The target is DNA mismatch repair protein MutT from Planctomycetales: MDSESIEKTCRFCPRCGREAEDQGCVPFRCTQCGFANFFGPVAAVGGLVTNQQGELLLVRRAREPGKGKWGLPGGFVDRDETIEQALSREVLEETNLHVSEATYLTSFPNLYDYAGVVSPVIDLFYLCHVIDQAAIQLADGELDSFMWVKPTPKHLSEMAFPSNRRAIERWLSGS
The starting binder, a minibinder of 81 residues: MREIERAVAETAGARERAEALQLRLLELIRIGEEEGAFGVPVLRELYMLKYRNYHRAFALPQREKRLRGELMRARQAAAAQ

Backbone model:
Amino acid sequence: MDSESIEKTCRFCPRCGREAEDQGCVPFRCTQCGFANFFGPVAAVGGLVTNQQGELLLVRRAREPGKGKWGLPGGFVDRDETIEQALSREVLEETNLHVSEATYLTSFPNLYDYAGVVSPVIDLFYLCHVIDQAAIQLADGELDSFMWVKPTPKHLSEMAFPSNRRAIERWLSGS
Amino acid sequence: MREIERAVAETAGARERAEALQLRLLELIRIGEEEGAFGVPVLRELYMLKYRNYHRAFALPQREKRLRGELMRARQAAAAQ
Repeated sequence: MDSESIEKTCRFCPRCGREAEDQGCVPFRCTQCGFANFFGPVAAVGGLVTNQQGELLLVRRAREPGKGKWGLPGGFVDRDETIEQALSREVLEETNLHVSEATYLTSFPNLYDYAGVVSPVIDLFYLCHVIDQAAIQLADGELDSFMWVKPTPKHLSEMAFPSNRRAIERWLSGS
Repeated sequence: MREIERAVAETAGARERAEALQLRLLELIRIGEEEGAFGVPVLRELYMLKYRNYHRAFALPQREKRLRGELMRARQAAAAQ
């Protein structure tokens, strides 16, 4: 069964139960109680962590979405934190690496397919340096492998998300 | 350490149950709509449950990731002792 777009999930108002007149509209607006849902996008960060040899850290996903495919360390921005705080937190949580410097590179839209629903995401990408790359240790159950590489087309073809591939391509074109 | 390990296990279990429930709710809604198997009041309840459970299911992986990172760092600290 194919996943559905999140805006199509509101046949009935989640607050009052009134059947929607225009299911799939963005935003959803209930004609009875006024409930509104704008459906995102949800903000996420990705870190292009590089070492002194000019190699990029790639990590392999241990669970869905994208299990067994490669990506950049990162994740969703939480409530009450800045983008930069989310970046440092996600890199630390996933790889045990402490970000020492981060510079905004670019952003790309993404689609996050989870639990039968596709949600829009905006991925924000940062060039990152870390204090000690030798400290790398992957969070068990989240990531199962890593590599430091100068990315090739084959590496790019194995990325879980097109946004990550595009960010790496942008980085490569500017270096 | 033991408290973090328990929290990871409980959160992972809750996530798996929420993911499974979400897929079952989606399947029931599909059958109800395609085959006309349920009346509007039943479909409404299924959609309301799907909405609540989806937000739960979406949040649990994020919580689990954070706990697993904490566990990793706690184990490192213990090994260094």

MutT enzymes are best known for clearing oxidized nucleotides before they reach DNA. Before we touch anything, a caution: no one has tested these proteins at the bench, and both the structures and every effect on binding come from a model.

So, the site. The binder lays two helices on the target. Helix 1 runs along the target's Y114, A115 and G116 and reaches R11. Helix 2 starts at a loop around the target's F12, P14 and G17, where the binder's Y47 and R44 sit. It then passes the strand residues F76, Y112 and Y114, and ends beside an acidic helix carrying E90, E93 and E94. There the binder brings K65 and R66. Near its end, M72 and Q76 meet the target's N96 and Q137.

We take the mutants in order, each compared with the best design so far.

## K65R

K65 sits on helix 2, and it is busy: salt bridges with the target's E90 and E94, a side-chain hydrogen bond to the backbone of G74, and packing against E94 and E142. The substitution keeps the positive charge but makes the side chain larger.

Honestly, the K65R mutant looks like a step backward in the predictions, so K65 stays. Oddly, R65 keeps the old polar contacts and adds a salt bridge with E142. Elsewhere, the backbone hydrogen bond from the binder's P61 to R63 disappears. Perhaps the larger arginine suits this spot less well, but the contacts don't settle it.

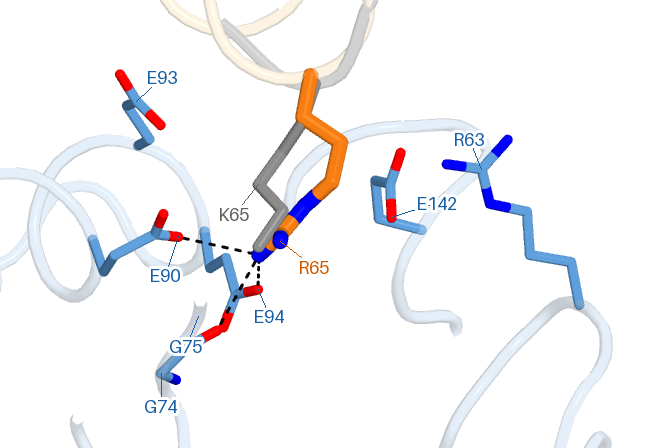
K65R in close-up, with the old side chain in gray, the new one in orange, and the target's R63, G74, G75, E90, E93, E94 and E142 in blue. These views use one predicted model apiece and draw its polar contacts as dashes; the description keeps to bonds found in a majority of the models.

## E19P, L23V and Y47F

Three substitutions at once. On helix 1, E19 hydrogen-bonds to the target's Y114 and packs against it, while L23 only grazes A115 and G116. On helix 2, Y47 packs against T9, R11 and F12. Y47F removes just a hydroxyl.

As for E19P, L23V and Y47F together, the binder is predicted to end up binding worse, and none of them is carried forward. P19 still packs against Y114, and now A115, but the hydrogen bond is gone. V23 has no steady contact, and F47 no longer packs on T9. Proline tends to disrupt helices, so E19P is a natural suspect, but the trio can't be pulled apart.

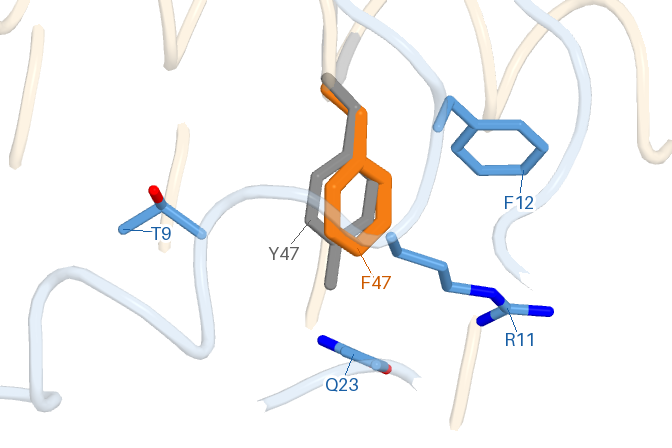
Y47F in close-up, with the target's T9, R11, F12 and Q23.

## E33D, V40E and G69A

Another trio. E33, on helix 1, makes a salt bridge with the target's R11. V40, at the start of helix 2, packs on F12. G69, further along, makes only slight contact with the target's E93.

Predicted interface score for E33D, V40E and G69A against the target: likely equal to that of the best design so far, which therefore stands. D33 keeps the salt bridge, and A69 now packs on E93. E40 still packs on F12, but it brings a negative charge close to the target's own E19. Gains and costs may cancel here, though we can't say which substitution does what.

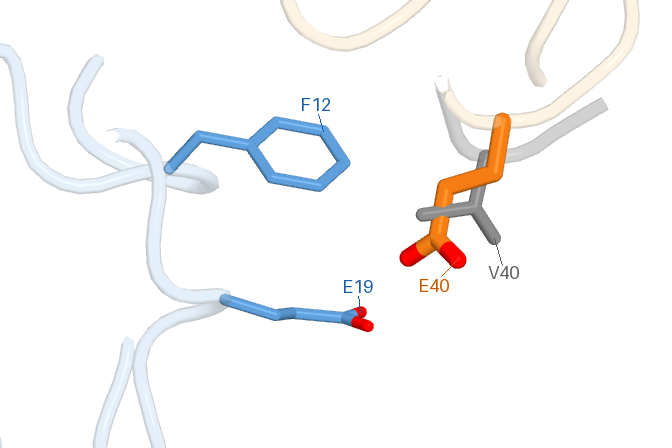
V40E in close-up, with the target's F12 and E19.

## Q76V

Near the end of helix 2, Q76 hydrogen-bonds to the target's N96 and Q137 and packs on Q137. Valine can pack, but its side chain can't hydrogen-bond. Which matters more?

The predicted outcome of Q76V for engagement of the target is an improvement, and V76 joins the best design so far. Both hydrogen bonds go; the packing on Q137 stays. A likely reason is that valine, being nonpolar, gives up little when it is shielded from water, whereas glutamine has to trade water for its new partners.

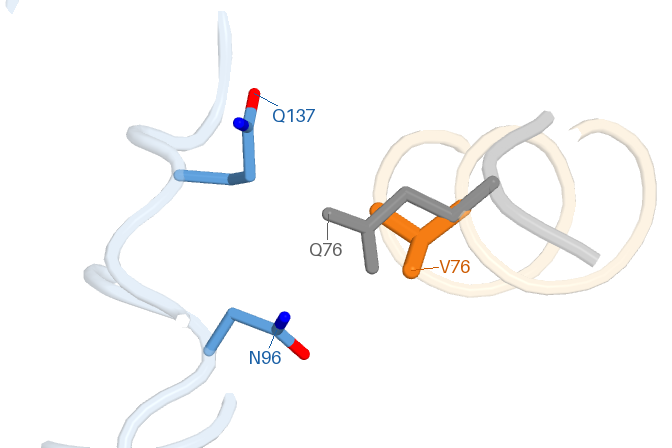
Q76V in close-up, with the target's N96 and Q137.

## Q22N

Q22 sits on helix 1 and packs on the target's A115. Asparagine has the same amide on a shorter arm.

Q22N renders the binder neither more nor less potent at binding the target, by prediction, so Q22 stays for now. N22 still packs on A115 and adds a side-chain hydrogen bond to that residue's backbone. The extra bond seems to bring little, perhaps because a polar side chain must give up water to form it.

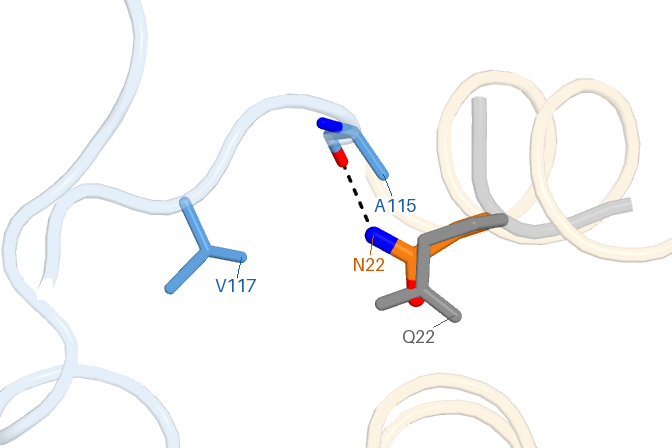
Q22N in close-up, with the target's A115 and V117.

## A12S, Q22N and P61S

Q22N returns, with company. A12, on helix 1, has no steady contact with the target. P61, on helix 2, hydrogen-bonds to the target's R63 through its backbone and packs on Y114.

Honestly, the mutant carrying A12S, Q22N and P61S looks like an improvement, as modelled, and all three are carried forward. S61 keeps both of the proline's contacts and adds a side-chain hydrogen bond to R63. N22 bonds to the backbone of A115 as before, and S12 still touches nothing. Since Q22N alone is predicted neutral, the gain probably needs A12S, P61S or the combination. S61's new bond is a plausible contributor, no more.

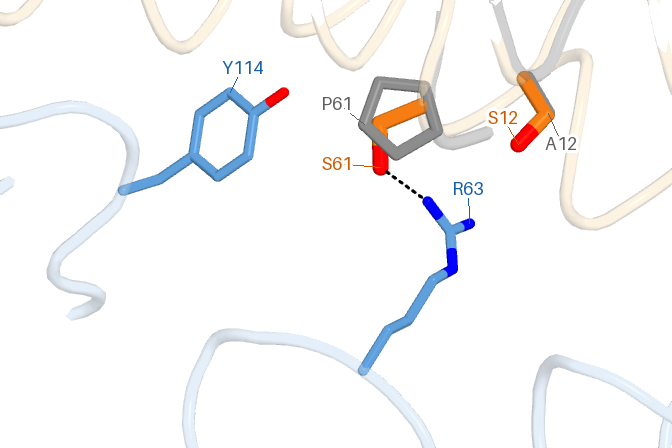
P61S and A12S in close-up, with the target's R63 and Y114.

## S61D

Now S61 itself, with its two hydrogen bonds to the target's R63, one from the backbone and one from the side chain, and its packing on Y114. Aspartate would put a negative charge next to that arginine.

As for S61D, the binder is expected to end up binding about as well as before, and S61 stays. D61 does form a salt bridge with R63, and keeps the backbone bond and the packing. The charge appears simply to replace a hydrogen bond that was already doing the job.

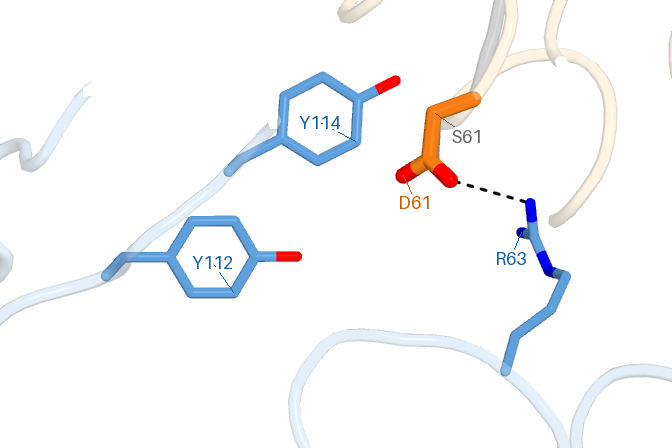
S61D in close-up, with the target's R63, Y112 and Y114.

## E64Q

Three residues along, E64 packs on the target's R63 and forms a salt bridge with it, but its negative charge also lies close to the target's E142. Glutamine removes the attraction and the repulsion together.

Predicted interface score for E64Q against the target: likely equal to that of the best design so far, so E64 stays. Q64 hydrogen-bonds to R63 instead. Losing a good charge pair and a bad one may roughly balance out.

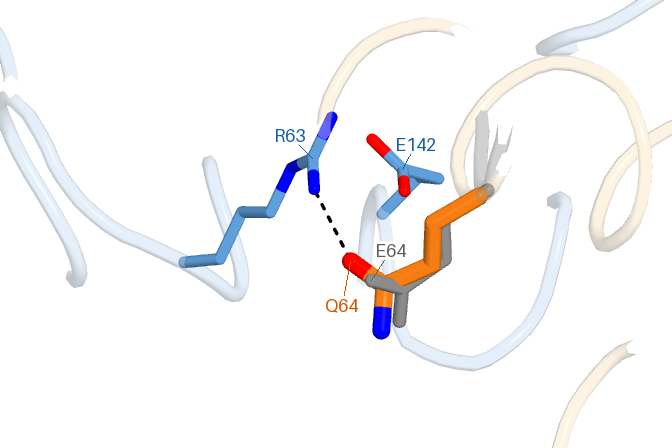
E64Q in close-up, with the target's R63 and E142.

## L26R

On helix 1, L26 packs on the target's E4 and G116. The substitution swaps a greasy side chain for a long, charged one.

The predicted outcome of L26R for engagement of the target is no change, and L26 is kept. R26 packs on M1 and G116 and hydrogen-bonds to the backbone of D2. Meanwhile the binder's N22 and L23 lose their packing on A115, which may offset what the arginine gains.

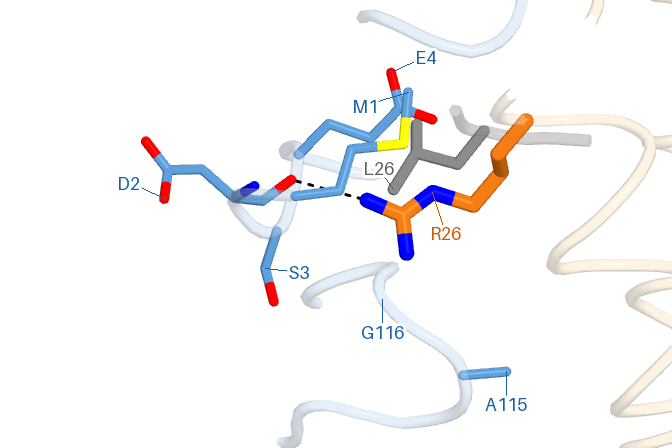
L26R in close-up, with the target's M1, D2, S3, E4, A115 and G116.

## R73H

Late in helix 2, R73 packs on the target's L92 and hydrogen-bonds to N96. Histidine is shorter and aromatic.

R73H renders the binder neither more nor less potent at binding the target, the model suggests, so R73 stays. H73 still packs on L92 and swaps the N96 bond for one to the backbone of L92. One polar contact replaces another, which fits the flat result.

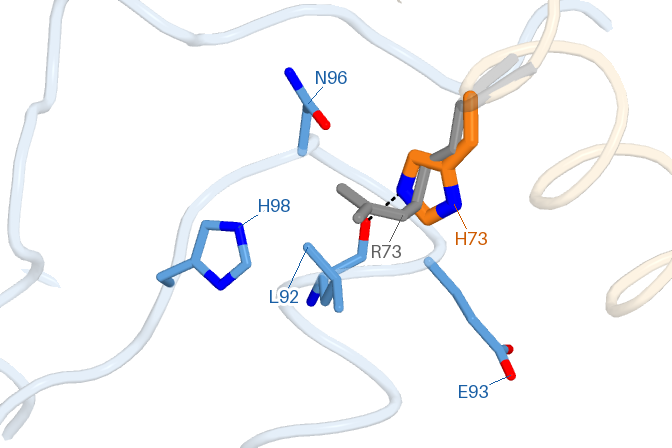
R73H in close-up, with the target's L92, E93, N96 and H98.

## K50Q

K50, on helix 2, makes a salt bridge with the target's E4. Glutamine gives up the charge, and with it that bridge.

Honestly, the K50Q mutant looks like an improvement, at least in prediction, and Q50 is carried forward. Yet Q50 only skims T9 and V117, so the new contacts don't explain the gain. One inference is that the salt bridge was worth little, since both charges must shed water to meet.

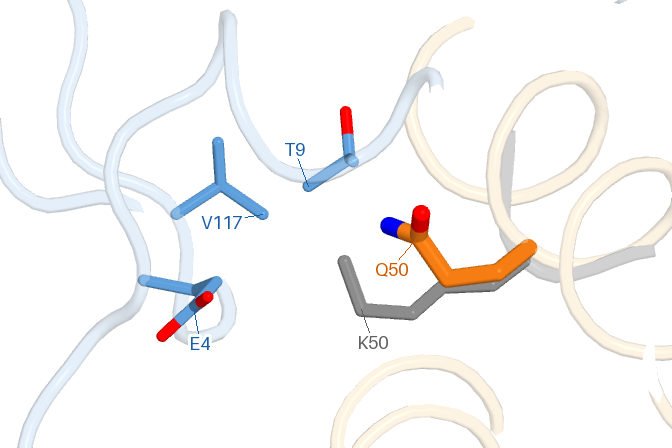
K50Q in close-up, with the target's E4, T9 and V117.

## R68K

R68, on helix 2, packs on the target's G141 and E142 and hydrogen-bonds to the backbone of D140. Lysine keeps the charge.

As for R68K, the binder is predicted to end up binding about as well as before, so R68 stays. K68 loses the D140 bond, gains a salt bridge with E142 and keeps the packing. Either positive side chain seems to suit this acidic corner.

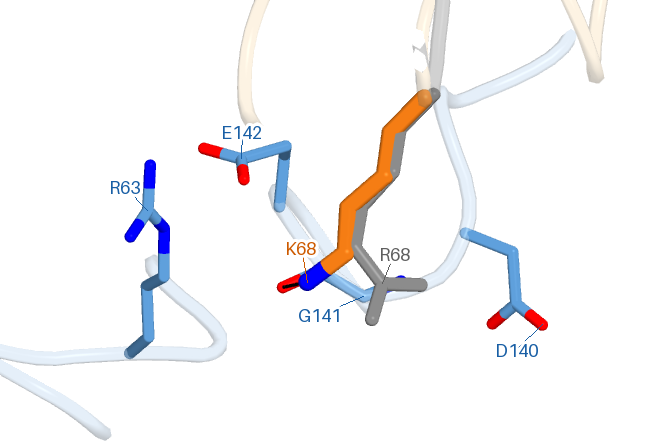
R68K in close-up, with the target's R63, D140, G141 and E142.

## R73W

Back to R73, which packs on the target's L92 and hydrogen-bonds to N96. This time the replacement is large and aromatic.

Predicted interface score for R73W against the target: likely equal to that of the best design so far, and R73 stays again. W73 packs on L92 but loses the N96 bond. With histidine also neutral, packing on L92 may be most of what this position offers.

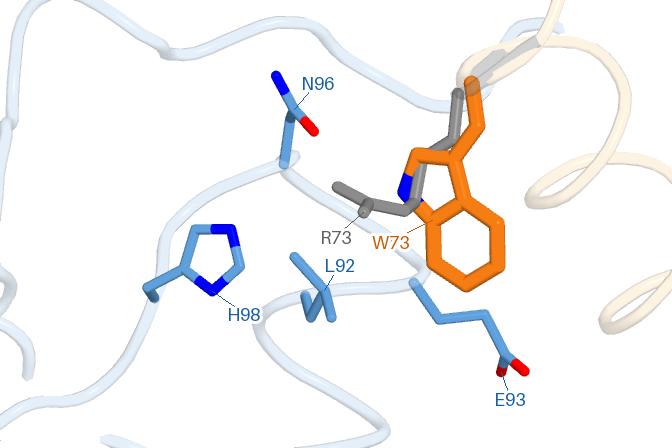
R73W in close-up, with the target's L92, E93, N96 and H98.

## R15Q, L43V and Q62R

R15, on helix 1, packs on the target's R63 despite the like charge. L43 only brushes R11 and F12. Q62, on helix 2, packs on F76.

The predicted outcome of R15Q, L43V and Q62R for engagement of the target is no change, and none is carried forward. Q15 hydrogen-bonds to Y114, but the binder's E19 loses its own bond there. V43 changes little. R62 keeps F76 and adds a salt bridge with D78. The extra charge pair brings no visible net gain, though its partners could be masking one.

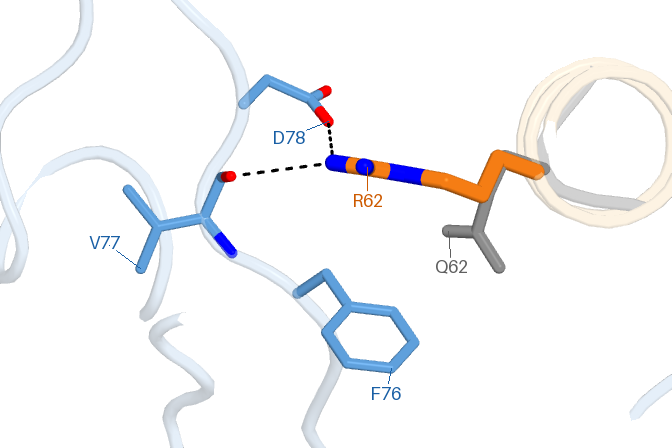
Q62R in close-up, with the target's F76, V77 and D78.

## R15W

Finally R15 alone, still packed on the target's R63 with like charges close. Tryptophan removes that clash and adds a broad aromatic surface.

R15W renders the binder less potent at binding the target, by prediction, so R15 stays. W15 packs on Y114 and hydrogen-bonds to it, but E19 loses its bond and packing there, and E64 no longer packs on R63. The bulk of tryptophan may crowd out neighbors that were already working.

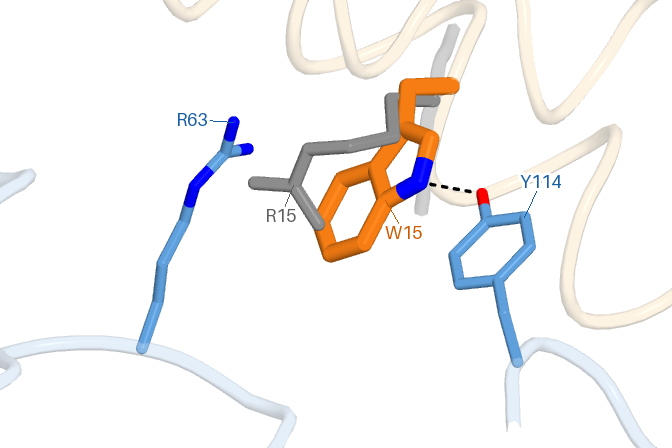
R15W in close-up, with the target's R63 and Y114.

## Where we end up

The overall best is the K50Q mutant, which also carries A12S, Q22N, P61S and Q76V, and it is predicted to bind far better than the starting design: MREIERAVAETSGARERAEALNLRLLELIRIGEEEGAFGVPVLRELYMLQYRNYHRAFALSQREKRLRGELMRARVAAAAQ

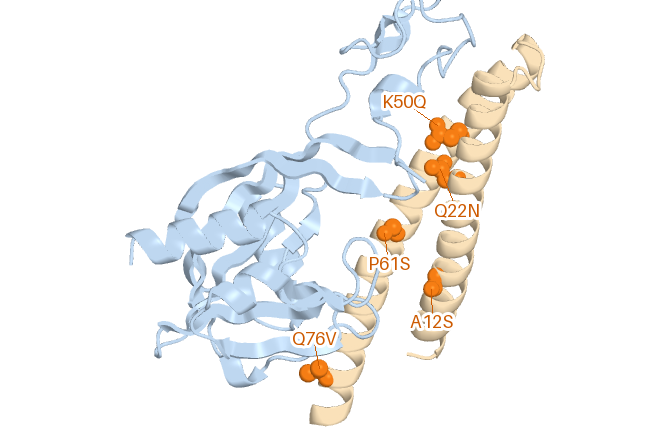
The whole final complex, with the target in pale blue, the binder in pale orange, and the side chains that differ from the start as orange spheres.

## What this target wants

In the model, three regions carry the interface. Around the target's F12, the binder offers Y47, R44 and V40. Along Y114 and A115 it offers E19, N22 and Y54, with S61 reaching both Y114 and R63. At the acidic helix, K65 and R66 supply positive charge.

The predictions favor lysine over arginine at 65, so matching the charge isn't enough. They favor valine at 76, where packing beats hydrogen bonds, and neutral glutamine at 50. Serine at 61 looks good, but it arrived with other substitutions, and aspartate does as well. Positions 26, 64, 68 and 73 accept the alternatives tried, so they are poor places to look for gains.

What to avoid? Tryptophan at 15, by prediction, and, more tentatively, proline at 19, which was only tried in a losing trio. And be wary of counting contacts: here, added hydrogen bonds and salt bridges often change nothing, and two of the gains come with polar contacts lost.